Client: The target is a rhodanese-related sulfurtransferase from Actinomycetota, possibly a single domain of it, and the binder is an antibody Fv. Where do they meet?

Target sequence: MDSRPAIDRVLDESREGMRRTQVGELLALVDAGALVVDTRPVEQRERDGELPGALVVDRNVLEWRLDPTSPNRLDVADDPDRVVVVVCNEGYSSSLAAESLRRLGLRNATDLEGGFQAWLSVQPGSGTSRS

Starting binder: VH: EVQLVQSGAEVKKPGESLKISCKGSGYAFINNFIGWVRQMPGKGLEWMGIISNLQNEIRYSPSFQGQVTISADKSITTAYLQWSSLKASDTAMYYCARHRFFIFLNKMDLWGQGTLVTVSS VL: DIVMTQTPLSSPVTLGQPASISCRSSQSVVHRLGYNYLSWLQQRPGQPPRLLIYEASNRASGVPDRFSGSGAGTDFTLKISRVEAEDVGVYYCMQTLEYPHTFGGGTKVEIK

The predicted pose of the binder on its target:
Amino acid sequence: MDSRPAIDRVLDESREGMRRTQVGELLALVDAGALVVDTRPVEQRERDGELPGALVVDRNVLEWRLDPTSPNRLDVADDPDRVVVVVCNEGYSSSLAAESLRRLGLRNATDLEGGFQAWLSVQPGSGTSRS
Amino acid sequence: EVQLVQSGAEVKKPGESLKISCKGSGYAFINNFIGWVRQMPGKGLEWMGIISNLQNEIRYSPSFQGQVTISADKSITTAYLQWSSLKASDTAMYYCARHRFFIFLNKMDLWGQGTLVTVSS
Amino acid sequence: DIVMTQTPLSSPVTLGQPASISCRSSQSVVHRLGYNYLSWLQQRPGQPPRLLIYEASNRASGVPDRFSGSGAGTDFTLKISRVEAEDVGVYYCMQTLEYPHTFGGGTKVEIK
Repeated sequence: MDSRPAIDRVLDESREGMRRTQVGELLALVDAGALVVDTRPVEQRERDGELPGALVVDRNVLEWRLDPTSPNRLDVADDPDRVVVVVCNEGYSSSLAAESLRRLGLRNATDLEGGFQAWLSVQPGSGTSRS
Repeated sequence: EVQLVQSGAEVKKPGESLKISCKGSGYAFINNFIGWVRQMPGKGLEWMGIISNLQNEIRYSPSFQGQVTISADKSITTAYLQWSSLKASDTAMYYCARHRFFIFLNKMDLWGQGTLVTVSS
Repeated sequence: DIVMTQTPLSSPVTLGQPASISCRSSQSVVHRLGYNYLSWLQQRPGQPPRLLIYEASNRASGVPDRFSGSGAGTDFTLKISRVEAEDVGVYYCMQTLEYPHTFGGGTKVEIK
């Protein structure tokens, strides 16, 4: 019946009710106290560069590091109402991660639409790769 | 109102300890850095170091490494500069400044009023 | 450490006339994505420093348009198109590309 991969349906469901962040909104959100969390693995960050001002958290431990009730939480993960913007490379796994954080009670968790690459594409000396 | 308010002037003797403060208000303290700058009487500006409030990372200028301690208390949005044993050569004006490092924005755009520290025997 | 060299040391200027201040860095202050991490600060007598220009050419909020910054790489200029009495003070360039961040030695602007 539905021939789409199951993961595409799961992504659509994860994004339902989520206000995904656009690149142009990032600075205003950070100024208002949002955490921008970069989950890209170290090899991607070494290859493509850091996202300046982002908190780096490995995707595999993300929930434990950001859960305010976890003994393994980061010091800054102390407010369940704080806006959290999860960033992956292209904005796919970050939608799943943001939904997982919302299930923990982080009701303002979301992700960056288009991921790090969308942010990179609007920087001087970079371009949109369509090839 | 967005501001940095520093603690008042200090008159100290050599060998005494001192901790001066810089309280930020009106902005998201956790997402900003606080830098410290010394200005000796009649001289220019010297960068002492910086603290990342997000990651609790501290970097010192080599000239100040081991001479001062930079710290912060996020719960009261306050950064500190501390000496364990003051010298007469520490007599100077000390400024704190907010440093915005995000999405290639890179500027020290908000400055405290300064704290004059006088160290004399 | 990146050494920042300012010239002139002192710039006496007639009211209403332009002033120009040069800053040279010992190495490039350009980020790999093209940003020049060079700022200009103003310190009026008895006051804390105030940001005028960041990223070589961007005026900070509330800074009059008679202040302009230009340059790239290692050579930068601050210009005041028409000096006013309130512009008296010391001007510093500062690089924020690498730790330690470093200031120029300052240029005193005064009315003659």

Consultant: The structures and binding effects are all computed rather than measured, so they may be mistaken. Numbering runs sequentially along each chain; H: and L: mark the binder's heavy and light chains, and target residues have no prefix. The site includes a helix bearing L26, L27, V30 and D31, the loop from L51 to L55, the area around V76, and an edge at Q123 and P124.

Client: We are deciding which designs to keep, so should the L:R32M mutant bind worse than the parent sequence, our best so far?

Consultant: Yes, it is predicted to bind worse. This CDR-L1 arginine only grazes D48 and G49, and methionine leaves the pose uncertain. Losing a positive charge near acidic D48 may be the cost.

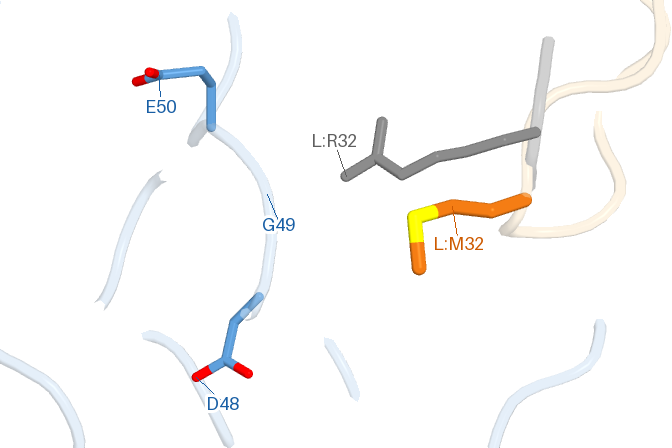
L:R32M beside D48, G49 and E50, with the old side chain gray, the new one orange and target residues blue. These views use one predicted model apiece and draw its polar contacts as dashes; some don't hold up in repeat predictions, and the text doesn't count them.

Client: Briefly, H:I30P and binding?

Consultant: A large predicted loss. The isoleucine in CDR-H1 rests against V76, while the mutant cannot be placed reliably. Proline restricts the backbone and removes its amide hydrogen, which could distort the loop.

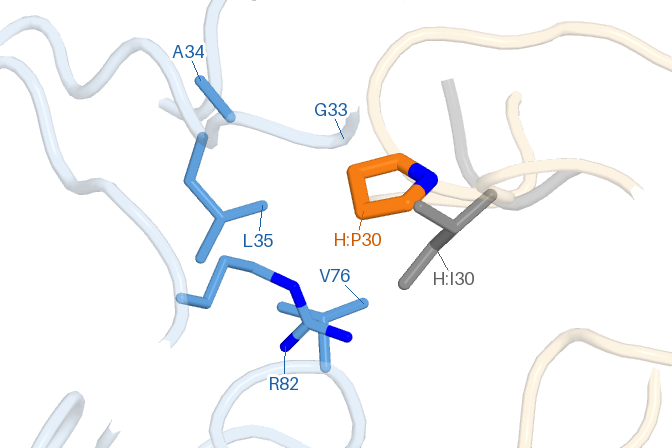
H:I30P with target G33, A34, L35, V76 and R82.

Client: True or false: L:R32G makes this a weaker binder.

Consultant: True, it is expected to be much weaker. No dependable pose shows what replaces the light touch on D48 and G49. Glycine loses the charge, as methionine does, and may also loosen the loop, which would explain its poorer showing.

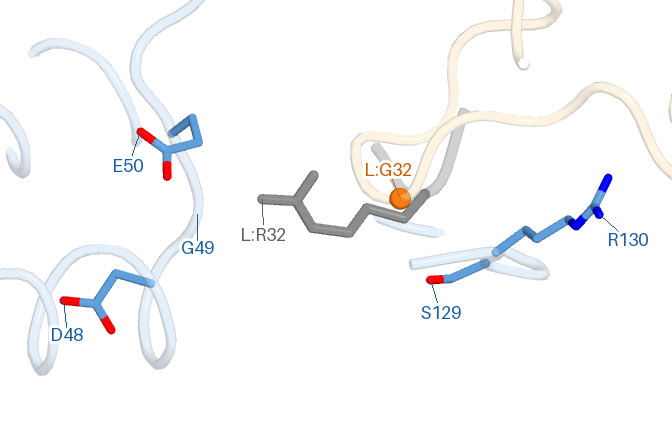
L:R32G with target D48, G49, E50, S129 and R130.

Client: Would H:L54N be a step backward?

Consultant: Yes, predicted binding worsens sharply. This CDR-H2 leucine nestles against target L55 and V76. The mutant has no trustworthy pose, but a polar amide is probably a poor partner for those two hydrophobic side chains.

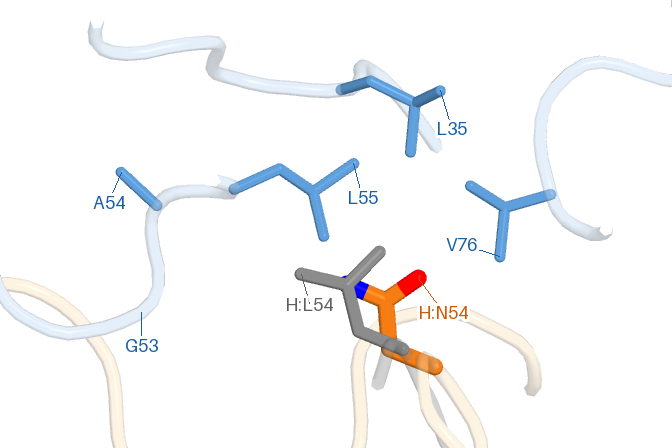
H:L54N with target L35, L55 and V76.

Client: Is the binder worse after H:N31W than the parent sequence is?

Consultant: Yes, it should bind far worse. The CDR-H1 asparagine lies against V30 and hydrogen-bonds to the backbone of V30 and A34. Tryptophan gives no convincing arrangement; its bulky ring probably cannot reproduce those close bonds.

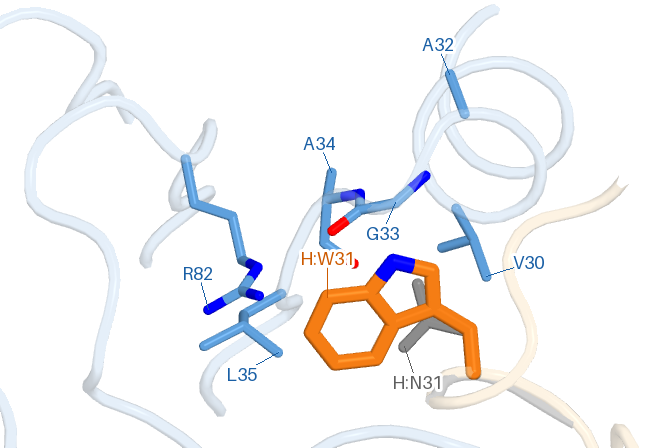
H:N31W laid onto the parent's pose, near target V30, G33 and A34.

Client: I'm thinking about L:Y35N. Worth it?

Consultant: Probably not; binding is predicted to fall steeply. The CDR-L1 tyrosine hydrogen-bonds to Q123 and leans on P124. The mutant's placement is unclear, but asparagine seems too short to do both jobs.

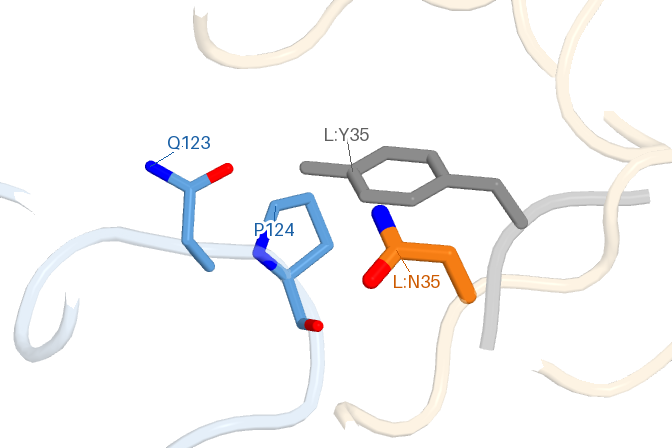
L:Y35N with target Q123 and P124.

Client: Should the H:N53P mutant bind worse than the parent sequence?

Consultant: Yes, worse in the prediction. This CDR-H2 asparagine merely brushes V76 and the mutant's pose is unresolved, so contacts explain little. Proline might bend the backbone that positions neighbouring H:L54.

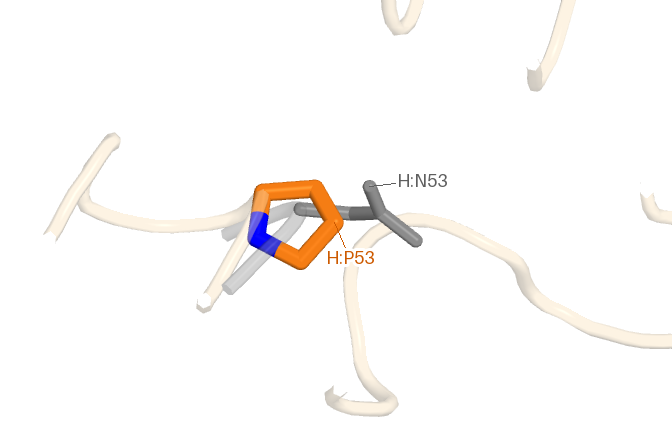
H:N53P, with no target residue close enough to draw.

Client: In short, what does H:A28G do to binding?

Consultant: It is predicted to impair it badly. The CDR-H1 alanine skims the target from V30 to G33, and glycine yields no reliable pose. Such faint contacts hardly explain the loss, though added loop flexibility might.

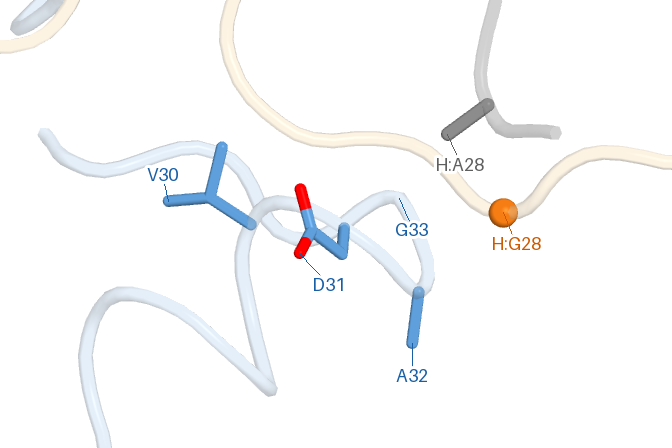
H:A28G laid onto the parent's pose, beside target V30, D31, A32 and G33.

Client: True or false: L:Y35Q weakens binding.

Consultant: True, modelled binding becomes far weaker. Glutamine is longer than asparagine, yet it too leaves the complex uncertain. An amide apparently cannot replace a ring that covers P124 while the residue bonds to Q123.

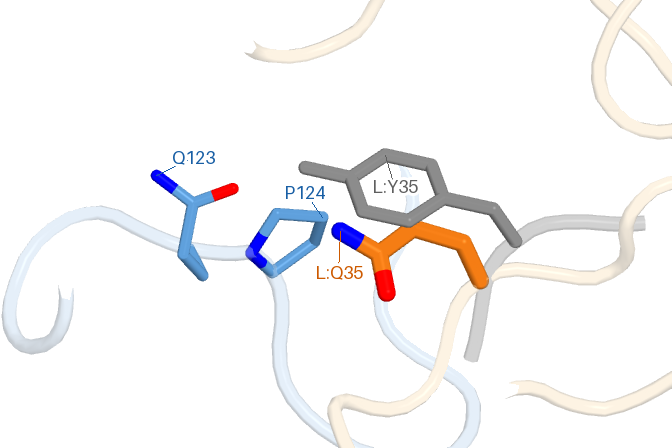
L:Y35Q with target Q123 and P124.

Client: Would H:F33Y set this binder back?

Consultant: No, it is a predicted step forward, and this mutant becomes the parent sequence. The mutation adds a hydroxyl in CDR-H1, but neither ring touches the target consistently. Elsewhere, framework residue H:K74 settles against V76 while H:I30 loses that contact. The benefit may be indirect; the contacts do not establish its cause.

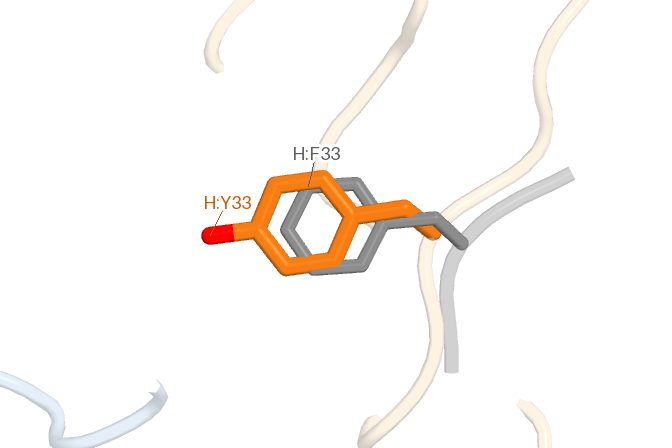
H:F33Y, with no target residue near enough to show.

Client: With H:F33Y in place, is the binder worse after L:Y35N?

Consultant: Yes, it is again expected to bind far worse, with no secure pose. The tyrosine's hold on Q123 and P124 seems to matter in this background too.

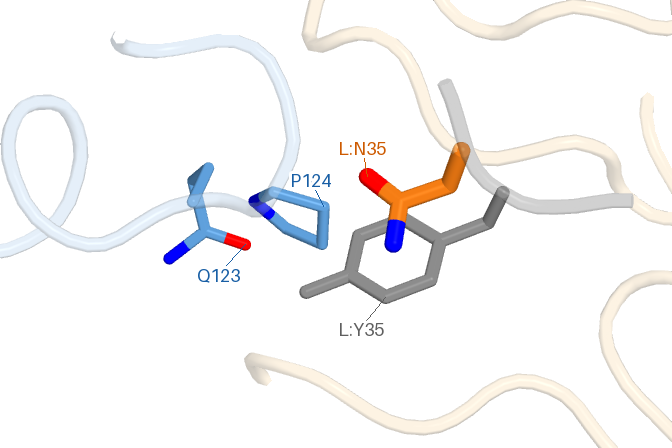
L:Y35N beside target Q123 and P124.

Client: How about H:F104N? Is it worth making?

Consultant: Probably, yes. A gain in binding is predicted, so it joins H:F33Y in the parent sequence. This CDR-H3 position only grazes Q123 before and after, but L:L33 gains a backbone-to-backbone hydrogen bond with G125. Replacing a large, little-used ring with a small polar group may let the light chain settle closer.

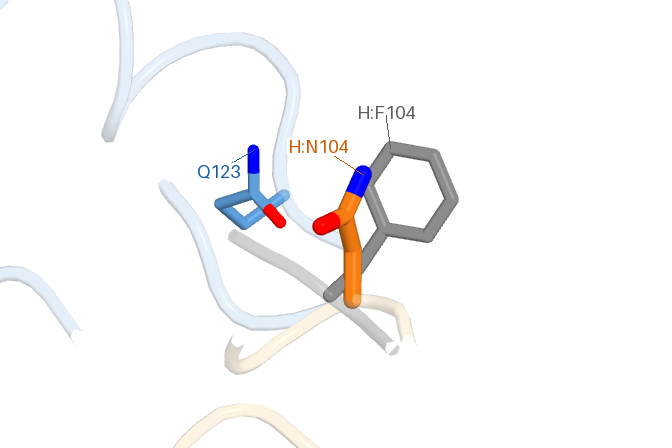
H:F104N with target Q123.

Client: Should we expect the H:L54F mutant to bind worse than this parent sequence?

Consultant: Yes, far worse by prediction. Leucine fits against target L55 and V76, whereas phenylalanine gives no credible pose. Since asparagine also fares badly, this spot probably selects for size and shape as well as hydrophobicity.

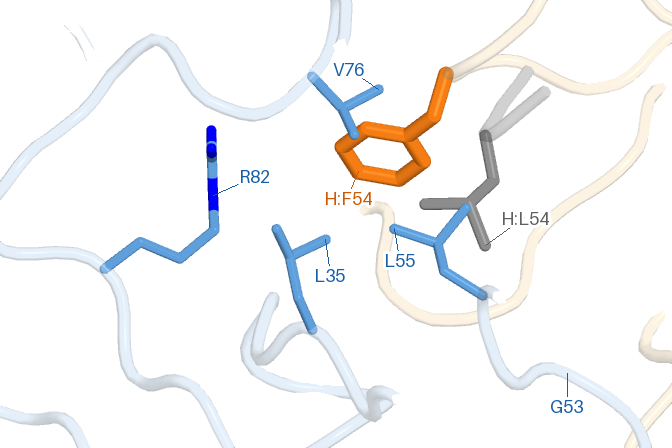
H:L54F laid onto the parent's pose, near target L35, L55 and V76.

Client: Briefly, H:F101P and binding?

Consultant: Severely impaired, the prediction says. The CDR-H3 phenylalanine makes only glancing contact with P52 and G53, and the mutant's position is uncertain. Proline may misdirect the loop next to H:F102, whose ring touches several hydrophobic target residues.

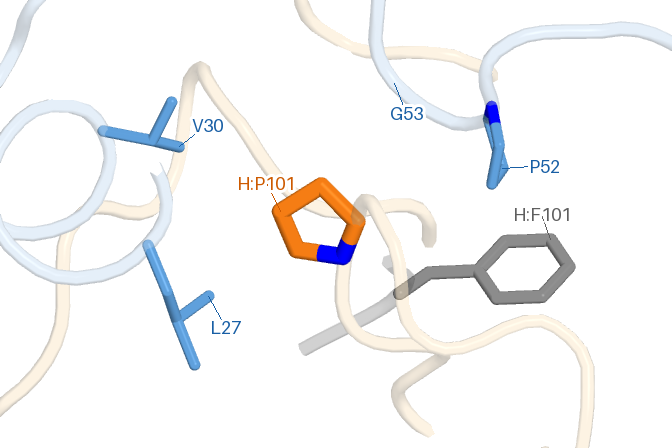
H:F101P with target L27, V30, P52 and G53.

Client: True or false: H:I103G makes the binder weaker.

Consultant: False, it is predicted to become stronger, and the mutation enters the parent sequence. Isoleucine at this CDR-H3 position rests on W119; glycine instead forms a backbone-to-backbone hydrogen bond with P52. Meanwhile H:F101 gains packing against G53, and H:F102 against L26 and L51. Glycine's small size and backbone freedom plausibly let the loop sit more snugly.

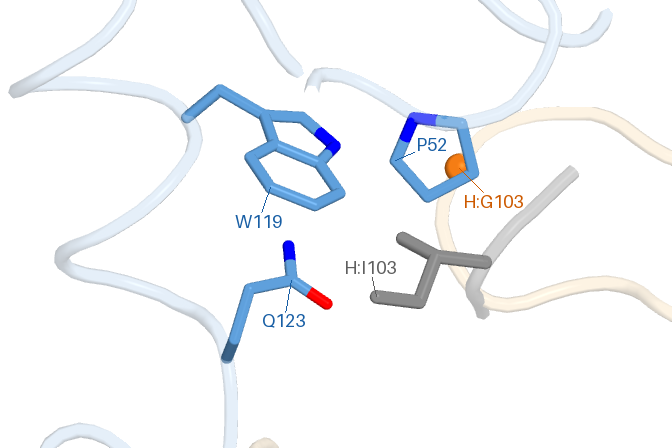
H:I103G with target P52, W119 and Q123.

Client: Would H:Q55D be a step backward?

Consultant: Yes, computed binding worsens. In the parent sequence this CDR-H2 glutamine hydrogen-bonds to the backbone of A54, while aspartate just brushes target L55. Aspartate is shorter and its charged side chain cannot donate a hydrogen bond, either of which could explain the loss.

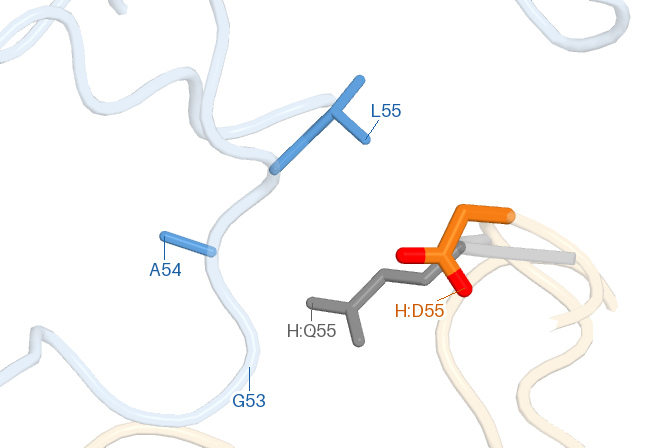
H:Q55D with target G53, A54 and L55.

Client: Which design comes out best overall?

Consultant: The one carrying H:F33Y, H:I103G and H:F104N. It is predicted to bind far better than the start, and its interface is modelled with confidence.

Its sequence: VH: EVQLVQSGAEVKKPGESLKISCKGSGYAFINNYIGWVRQMPGKGLEWMGIISNLQNEIRYSPSFQGQVTISADKSITTAYLQWSSLKASDTAMYYCARHRFFGNLNKMDLWGQGTLVTVSS VL: DIVMTQTPLSSPVTLGQPASISCRSSQSVVHRLGYNYLSWLQQRPGQPPRLLIYEASNRASGVPDRFSGSGAGTDFTLKISRVEAEDVGVYYCMQTLEYPHTFGGGTKVEIK

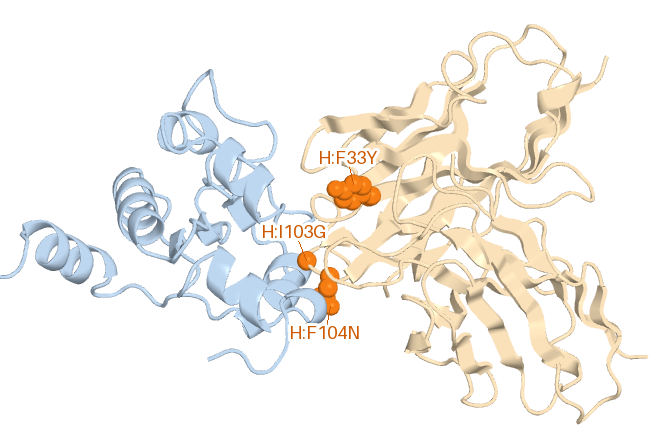
The whole final complex, with the target pale blue, the binder pale orange and side chains that differ from the start as orange spheres.

Client: So what does this target want from a binder?

Consultant: The predictions favor a hydrophobic centre built on CDR-H3. Aromatic H:F102 contacts L26, L27, V30, V36, L51, G53 and A54, flanked by H:F101 on P52 and G53 and by H:L105 on L27. They prefer glycine to isoleucine at H:103, where the backbone bonds to P52, asparagine to phenylalanine at H:104, and, for unclear reasons, tyrosine at H:33.

Around that centre, they favor leucine at H:54 against target L55 and V76, and the amides of H:N31 and H:Q55 bonding to target backbone. H:R100 makes a salt bridge with D31 and L:L33 bonds to G125, though neither these nor H:F102 and H:L105 are varied here. At the edges, they favor tyrosine at L:35 for Q123 and P124, and arginine at L:32 near D48.

They disfavor proline at H:30, H:53 and H:101, glycine at H:28, and glycine or methionine at L:32. They also argue against bulky rings at H:31 and H:54, amides in place of H:L54 or L:Y35, and aspartate at H:55.